User: The target is the flagellar assembly protein FliH from Terriglobia, possibly just one domain of it.

Target sequence: MAEALRAFAQKTNEYYSRAEIELVHLALAIAAKILHREAQVDRMLVAALVKVAMEKLQHGTTATVRVRPEEVGDWNRYFEGNANREIRLEVKADPLVEAHNCILETELGTTELGLDAQLKEIEQGFFDLLAQRPDQK

Starting minibinder: NNGGGSGSSSEFIKELIAFVIANVILLLLKASGKYSAKELEEMEEKMKKMSPEELEEYLKKLAEETESPRIKRRAEDALEELEEAMEMIQ

Predicted complex (target, then binder):
């Protein structure tokens, strides 16, 4: 009798904890939809992120950005408009890169930029928020 | 939560929505070309810690003060999204 009551209470607590995790996943799905819409409205959104990231590089360095093959033209046009930059940037096709994402390769290392990187940061932030909630669920 | 059982799933949802909005606005600020990387890092740290109410006030000021039509439109949309989330919790 008492053992069954303890099992029930444990199951109830597990249910509440699972519901919060499900809300995080729902919020991530919503965040993904919003971010993809923003990238559709501004096709060069991710390229602008690379431009900001390059501000941290030393003058005269080179960088390579890998993007989807069909995006290479748009990326080249974007950075031709910014050709007086102190950093030499080469755009390369990579069919393994997902749309609206890129891989930036510099002397400092390799960095993933774009919507997936943004979603990973949002996911981490969600779990930080979850950890800050009153516990004992 | 101070033992009242507040901090319900509806309050958590509001916090999640506000965090999404802050990240989207930060993304557009980064893309605007108007801020240095250092300024963006400072803005990011501050905005990602805002409560839903603080974010609402920030978005109102941003929509009024920005010279970017895109940022203005998105800030206005974000205000509507945040207000809808707050009403949903009612």
């Amino acid at each position: 009798m008492a053992e069954a009551l303890r099992a029930f209470a444990q199951k109830t607590n597990e249910y509440y904890s699972r519901a919060e995790i499900e809300l995080v996943h729902l919020a991530l799905a919503i965040a993904a939809k919003i971010l993809h819409r923003e990238a559709q409205v501004d096709r060069m959104l991710v390229a602008a992120l690379v431009k900001v990231a390059m501000e941290k590089l030393q003058h005269g360095t080179t960088a390579t950005v890998r993007v989807r093959p069909e995006e290479v033209g748009d990326w080249n046009r974007y950075f031709e408009g910014n050709a007086n930059r102190e950093i030499r940037l080469e755009v390369k096709a990579d069919p393994l890169v997902e749309a609206h994402n890129c891989i930036l390769e510099t002397e400092l290392g390799t960095t993933e930029l774009g919507l997936d990187a943004q979603l990973k940061e949002i996911e981490q932030g969600f779990f930080d928020l979850l950890a800050q909630r009153p516990d004992q669920k | 939560n101070n033992g009242g059982g507040s901090g319900s799933s509806s309050e958590f949802i509001k916090e999640l929505i506000a965090f999404v909005i802050a990240n989207v606005i930060l993304l557009l600020l980064k893309a605007s070309g108007k801020y240095s990387a250092k300024e963006l890092e400072e803005m990011e740290e501050k905005m990602k810690k805002m409560s839903p109410e603080e974010l609402e006030e920030y978005l109102k000021k941003l929509a009024e003060e920005t010279e970017s039509p895109r940022i203005k439109r998105r800030a206005e949309d974000a205000l509507e999204e945040l207000e809808e989330a707050m009403e949903m919790i009612q």

All structures and outcomes here come from computation, not from laboratory measurement.

Would S9M+F12L+D77I bind better or worse than the starting design?

Expert: Better, by prediction, so it carries forward. Asp77 in the binder's fourth helix has no steady contact, whereas Ile77 packs against the target's Ile34 and Arg37, plausibly adding hydrophobic burial. In the first helix, Met9 grazes target Leu23, while Leu12 gives up Phe12's contacts. The binder also repositions, so no single mutation earns the credit.

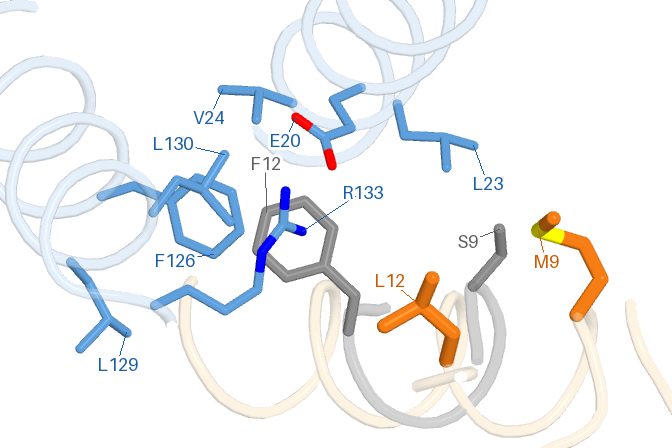
F12L and S9M near target Glu20, Leu23 and Arg133, with old side chains gray, new ones orange and target residues blue. Only one of the repeated predictions is pictured each time, with dashes for its possible hydrogen bonds; the text goes by what most predictions agree on, which may be fewer bonds.

User: What is the expected affinity change on adding I13L+N23Q?

Expert: A predicted increase, making this the best design so far. Binder Gln23 touches target Ile122 as Asn23 does, and Leu13 contacts target Leu23 less than Ile13. The benefit may be indirect: the pose shifts, settling binder Met9 and Leu12 against target Glu20.

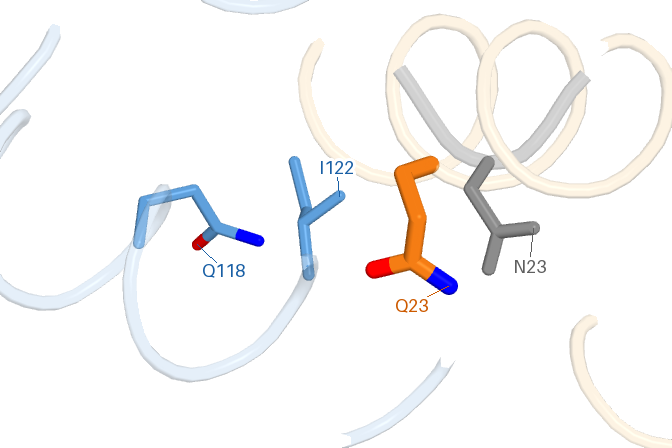
N23Q beside target Gln118 and Ile122.

User: Give me a call on E15N+R74A: keep, cut or indifferent?

Expert: Cut; predicted binding worsens greatly. Binder Glu15 forms a salt bridge with target Arg133, and binder Arg74 bridges to target Glu38 and Asp42. Neutral replacements lose these charge pairs, which probably explains the drop.

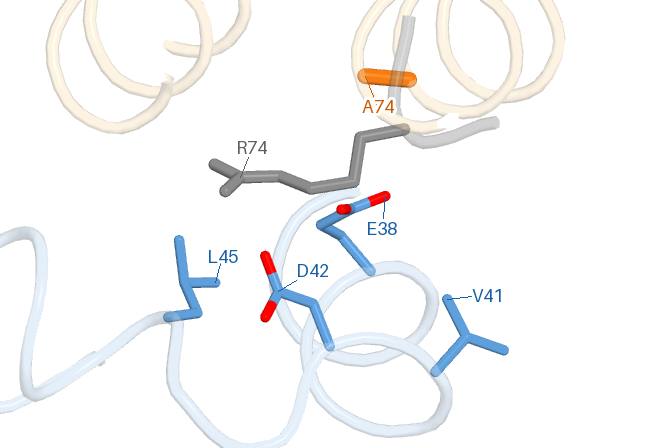
R74A beside target Glu38, Val41, Asp42 and Leu45.

User: Evaluate M9V+F19N+R74M+I77Q: better binder, worse or equivalent?

Expert: A worse binder in the model. Binder Phe19 lies across the target's Ile122, Gly125, Phe126 and Leu129; small, polar Asn19 retains only Phe126. Met74 packs against target Glu38 but has no charge to pair with it, and Val9 and Gln77 also shed contacts.

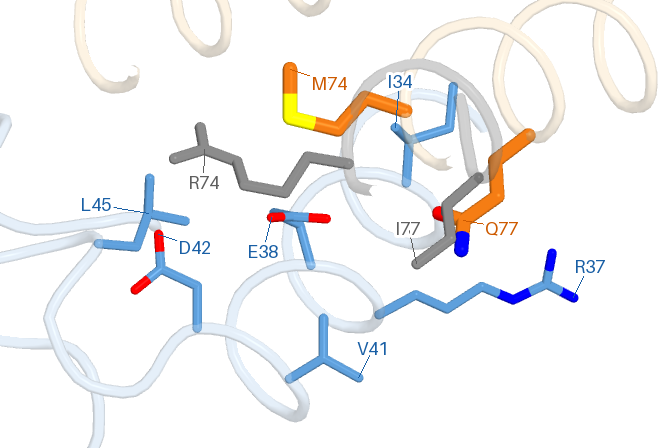
R74M and I77Q near target Arg37, Glu38, Val41 and Asp42.

User: Should G3N+E15D+R74Y be avoided?

Expert: Yes, predicted binding drops. Binder Asp15 keeps the negative charge but loses target Arg133, perhaps because it is shorter than glutamate. Tyr74 leans on target Glu38 without replacing arginine's salt bridges. Loop position 3 has no steady contact either way.

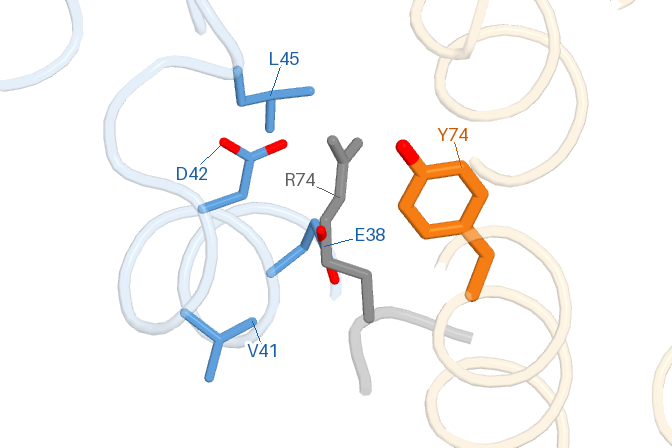
R74Y beside target Glu38, Asp42 and Leu45.

User: Would L16Y+L27Q+I77P+A78K bind better or worse than the best design so far?

Expert: Far worse, as predicted, with no reliable pose from which to read new contacts. Binder Leu16 normally nestles against target Leu23, Val24, Ala27 and Phe126, and binder Leu27 against target Leu35, Leu49 and Gln118. Polar groups may suit these largely oily sites poorly, and Pro77 could disrupt the binder's fourth helix.

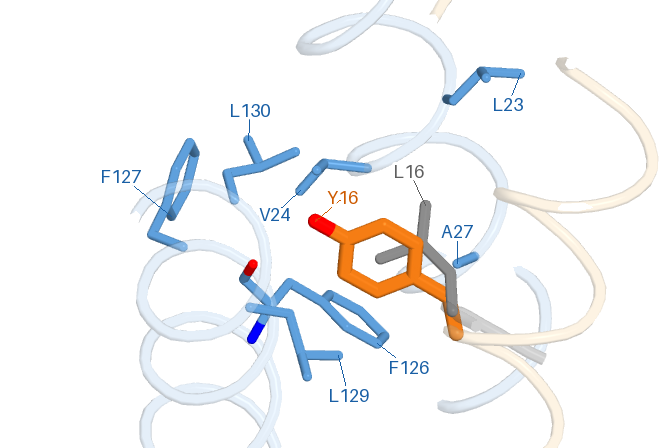
L16Y, with the mutant laid onto the earlier design's pose, near target Leu23, Val24, Ala27 and Phe126.

User: What affinity change is expected for V24I+L40F?

Expert: A predicted decrease. Binder Ile24 extends valine's contact with target Ile34 to Ala31, Leu35 and Ile122. However, Phe40 in the binder's second helix loses Leu40's contact with target Val52, and the pose shifts. Extra packing at one site need not improve the whole interface.

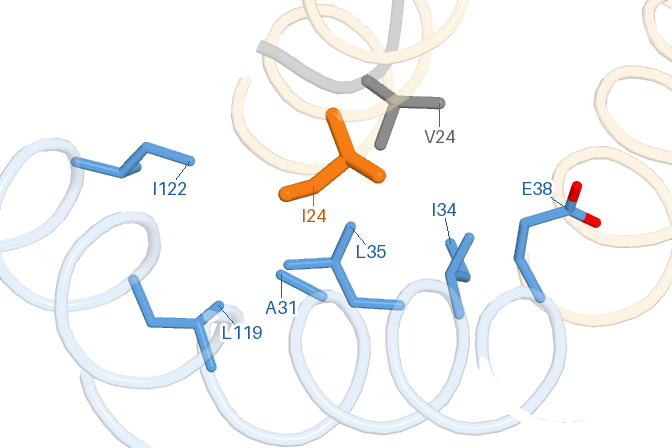
V24I among target Ala31, Ile34, Leu35 and Ile122.

User: Keep, cut or indifferent on G4D+A78M?

Expert: Cut; modelled binding falls sharply. Binder position 4 stays free of steady contacts, and Met78, like Ala78, only brushes target Glu38. Elsewhere, binder Leu27 trades target Leu35 and Gln118 for Leu45, but the contacts don't explain so large a loss.

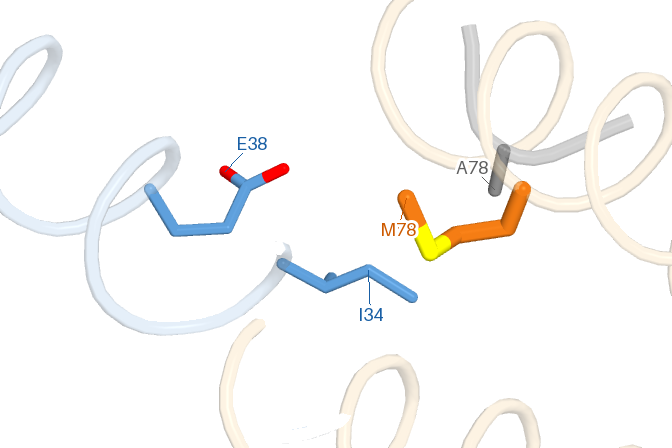
A78M, with the old binder laid onto the new pose, near target Ile34 and Glu38.

User: How do you rate L16K+A31V+Y35F+R74N?

Expert: A far worse binder, by prediction. Binder Lys16 gains a salt bridge to target Glu20 but leaves Val24 and Ala27, bringing charge to a hydrophobic site. Asn74 hydrogen-bonds to target Glu38, probably a poor substitute for arginine's salt bridges. Val31 meets target Leu45, and Phe35 stays peripheral.

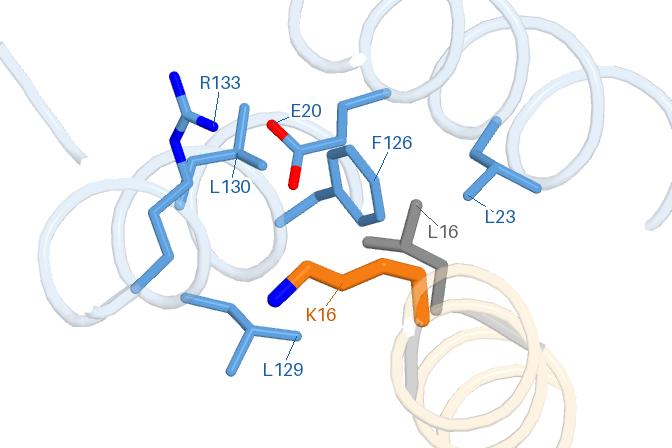
L16K, with the old binder laid onto the new pose, near target Glu20, Leu23 and Phe126.

User: Should L12K+L13H+L16F be avoided?

Expert: Yes, computed binding drops steeply. Binder Lys12 loses leucine's contacts with target Glu20, Leu23, Leu130 and Arg133, while His13 rests against Leu23. Phe16 keeps the same partners as Leu16, though its bulk may contribute to the shift in pose.

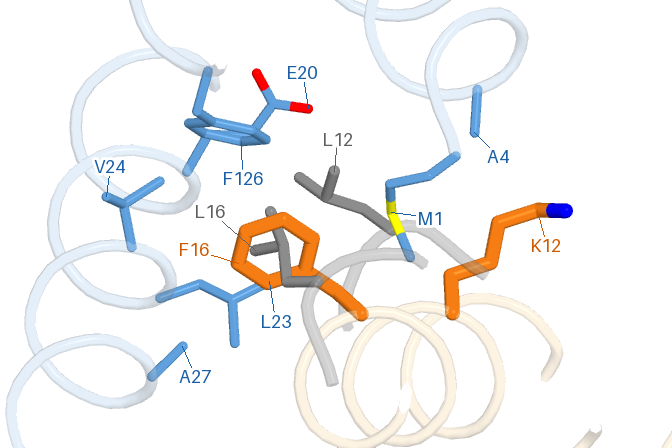
L16F and L12K near target Glu20, Leu23, Val24 and Phe126.

User: Would V24A+M43I+E64K bind better or worse?

Expert: Much worse in the prediction. Binder Ala24 hardly reaches target Ile34, which Val24 packs against, so it may leave a gap. Binder positions 43 and 64 have no steady target contact before or after, though effects on the binder's own fold remain possible.

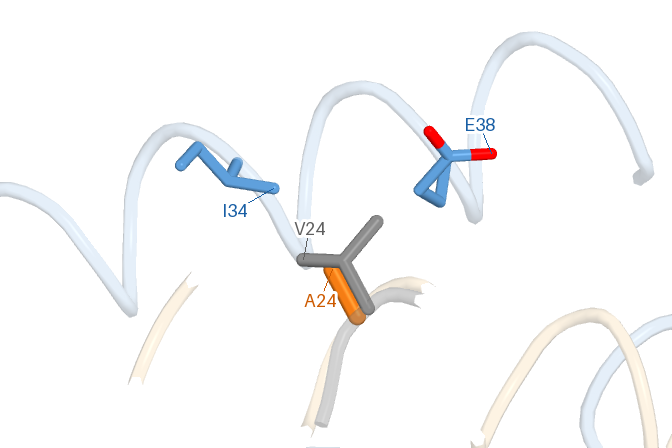
V24A beside target Ile34 and Glu38.

User: What is the expected affinity change for L12D+F19Y+K30R+Y35V?

Expert: None to speak of in the model, so the best design so far stands. Binder Asp12 and Val35 lack steady contacts, Tyr19 keeps only target Phe126, and Arg30 retains target Val52. In the shifted pose, binder Ile17 gains target Ala27 and Ile30, perhaps compensating. Leu12's contacts therefore look dispensable in this combination.

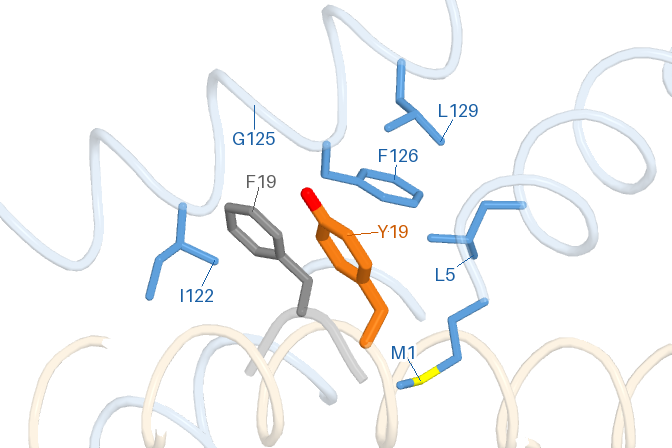
F19Y near target Ile122, Gly125, Phe126 and Leu129.

User: What is your call on G4Q+Q23H+A31L?

Expert: Cut; predicted binding is far worse, and the model finds no dependable pose. Binder Gln23 normally contacts target Ile122, and binder Ala31 just grazes target Ala48. A rigid histidine or larger leucine might fit badly there, but that is conjecture.

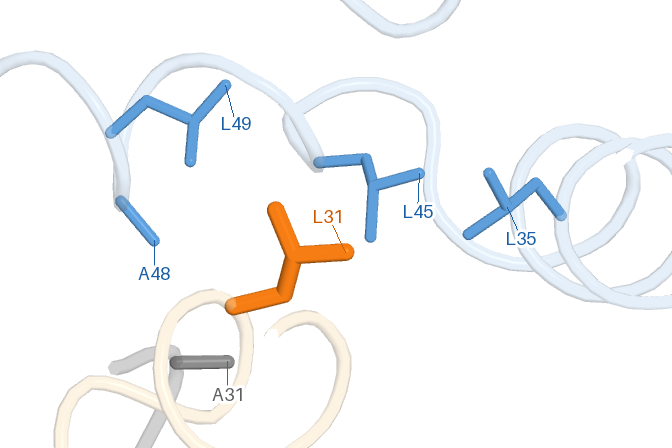
A31L near target Leu35, Leu45, Ala48 and Leu49.

User: Evaluate S10I+V20G+L27I+E45K.

Expert: A better predicted binder, and now the best design so far. Binder Ile27 keeps target Leu49 and Gln118 while exchanging Leu35 for Ile122. Gly20 gives up most of valine's packing, yet binder Ile17 gains target Ala27 and Ile30, so removing bulk may let the helix seat differently. Binder positions 10 and 45 make no steady contact, and no mutation's contribution is isolated.

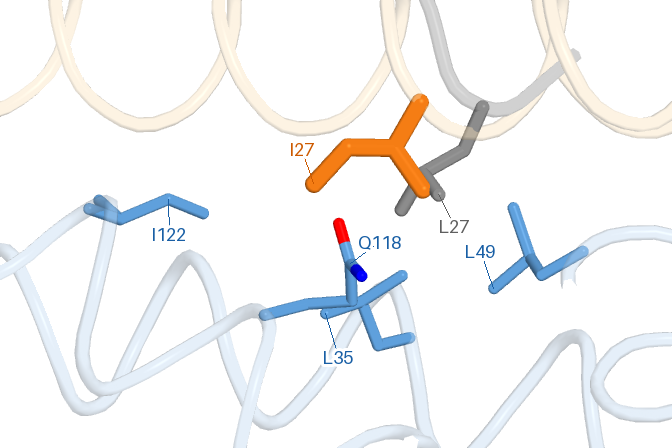
L27I among target Leu35, Leu49, Gln118 and Ile122.

User: Should E15W+I17L+F19Y+K30Y be avoided?

Expert: Yes, predicted binding drops a long way. Binder Leu17 and Tyr19 keep their predecessors' partners, and Tyr30 adds target Leu49. The clearest loss is at binder position 15, where tryptophan only skims target Leu129 instead of bridging to Arg133.

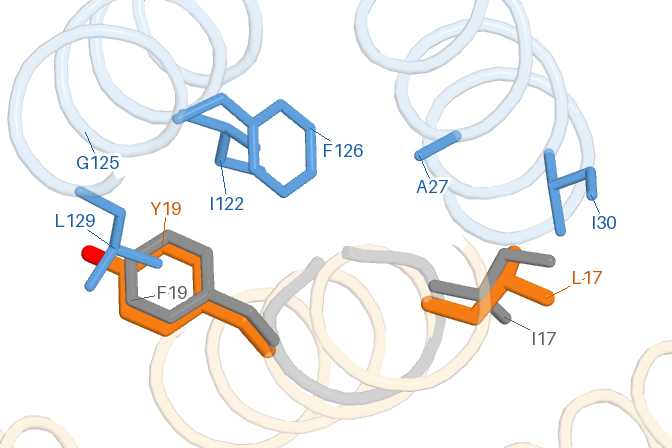
F19Y and I17L near target Ala27, Ile30, Phe126 and Leu129.

User: Would I21V+L28I+R73Q+E81L bind better or worse?

Expert: Far worse, according to the model. Binder Val21 loses target Ile30 and Ile34, and Ile28 loses target Leu35 and Leu45. Gln73 gives up a salt bridge to target Glu38, and Leu81 those to target Lys33 and Arg37. Lost packing and lost charge pairing could both contribute.

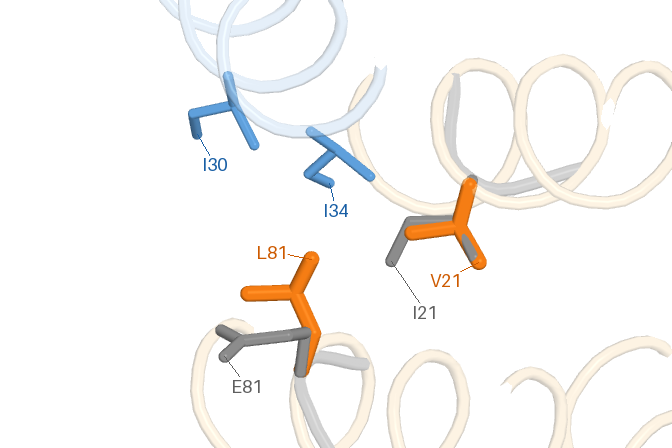
E81L and I21V, with the old binder laid onto the new pose, near target Ile30 and Ile34.

User: Which design comes out best overall?

Expert: The one combining S9M+F12L+D77I, I13L+N23Q and S10I+V20G+L27I+E45K. It is predicted to bind far better than the start, with a confidently modelled interface.

Final sequence: NNGGGSGSMIELLKELIAFGIAQVILILLKASGKYSAKELEEMEKKMKKMSPEELEEYLKKLAEETESPRIKRRAEIALEELEEAMEMIQ

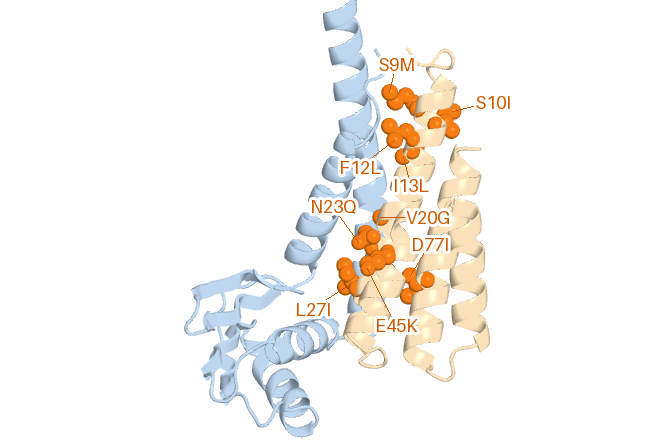
The final complex, with the target pale blue, the binder pale orange and side chains that differ from the start as orange spheres.

User: What does this target want from a binder?

Expert: The predictions favor a hydrophobic first helix beside a charged fourth helix, though every mutant combines mutations, so individual preferences are inferred.

On the binder's first helix, they favor Leu16 against target Leu23, Val24 and Phe126, and an aromatic ring at 19 over target Phe126 and Leu129. Medium aliphatic side chains at 17, 21, 24, 27 and 28 cover target Ile30, Ile34, Leu35, Leu45 and Leu49. Binder position 20 tolerates glycine, and Glu15 pairs with target Arg133.

On the fourth helix, they favor arginines at 70, 73 and 74 facing target Glu38 and Asp42, glutamates at 80 and 81 facing the basic patch of target Lys33 and Arg37, and hydrophobic Ile77 against target Ile34.

Every mutant that replaces binder Glu15, Leu16, Val24 or Arg74, or enlarges Ala31 or Ala78, is predicted to bind worse. The predictions thus argue against breaking the salt bridges, putting polar groups at 16 or 27, or adding bulk merely to gain contacts.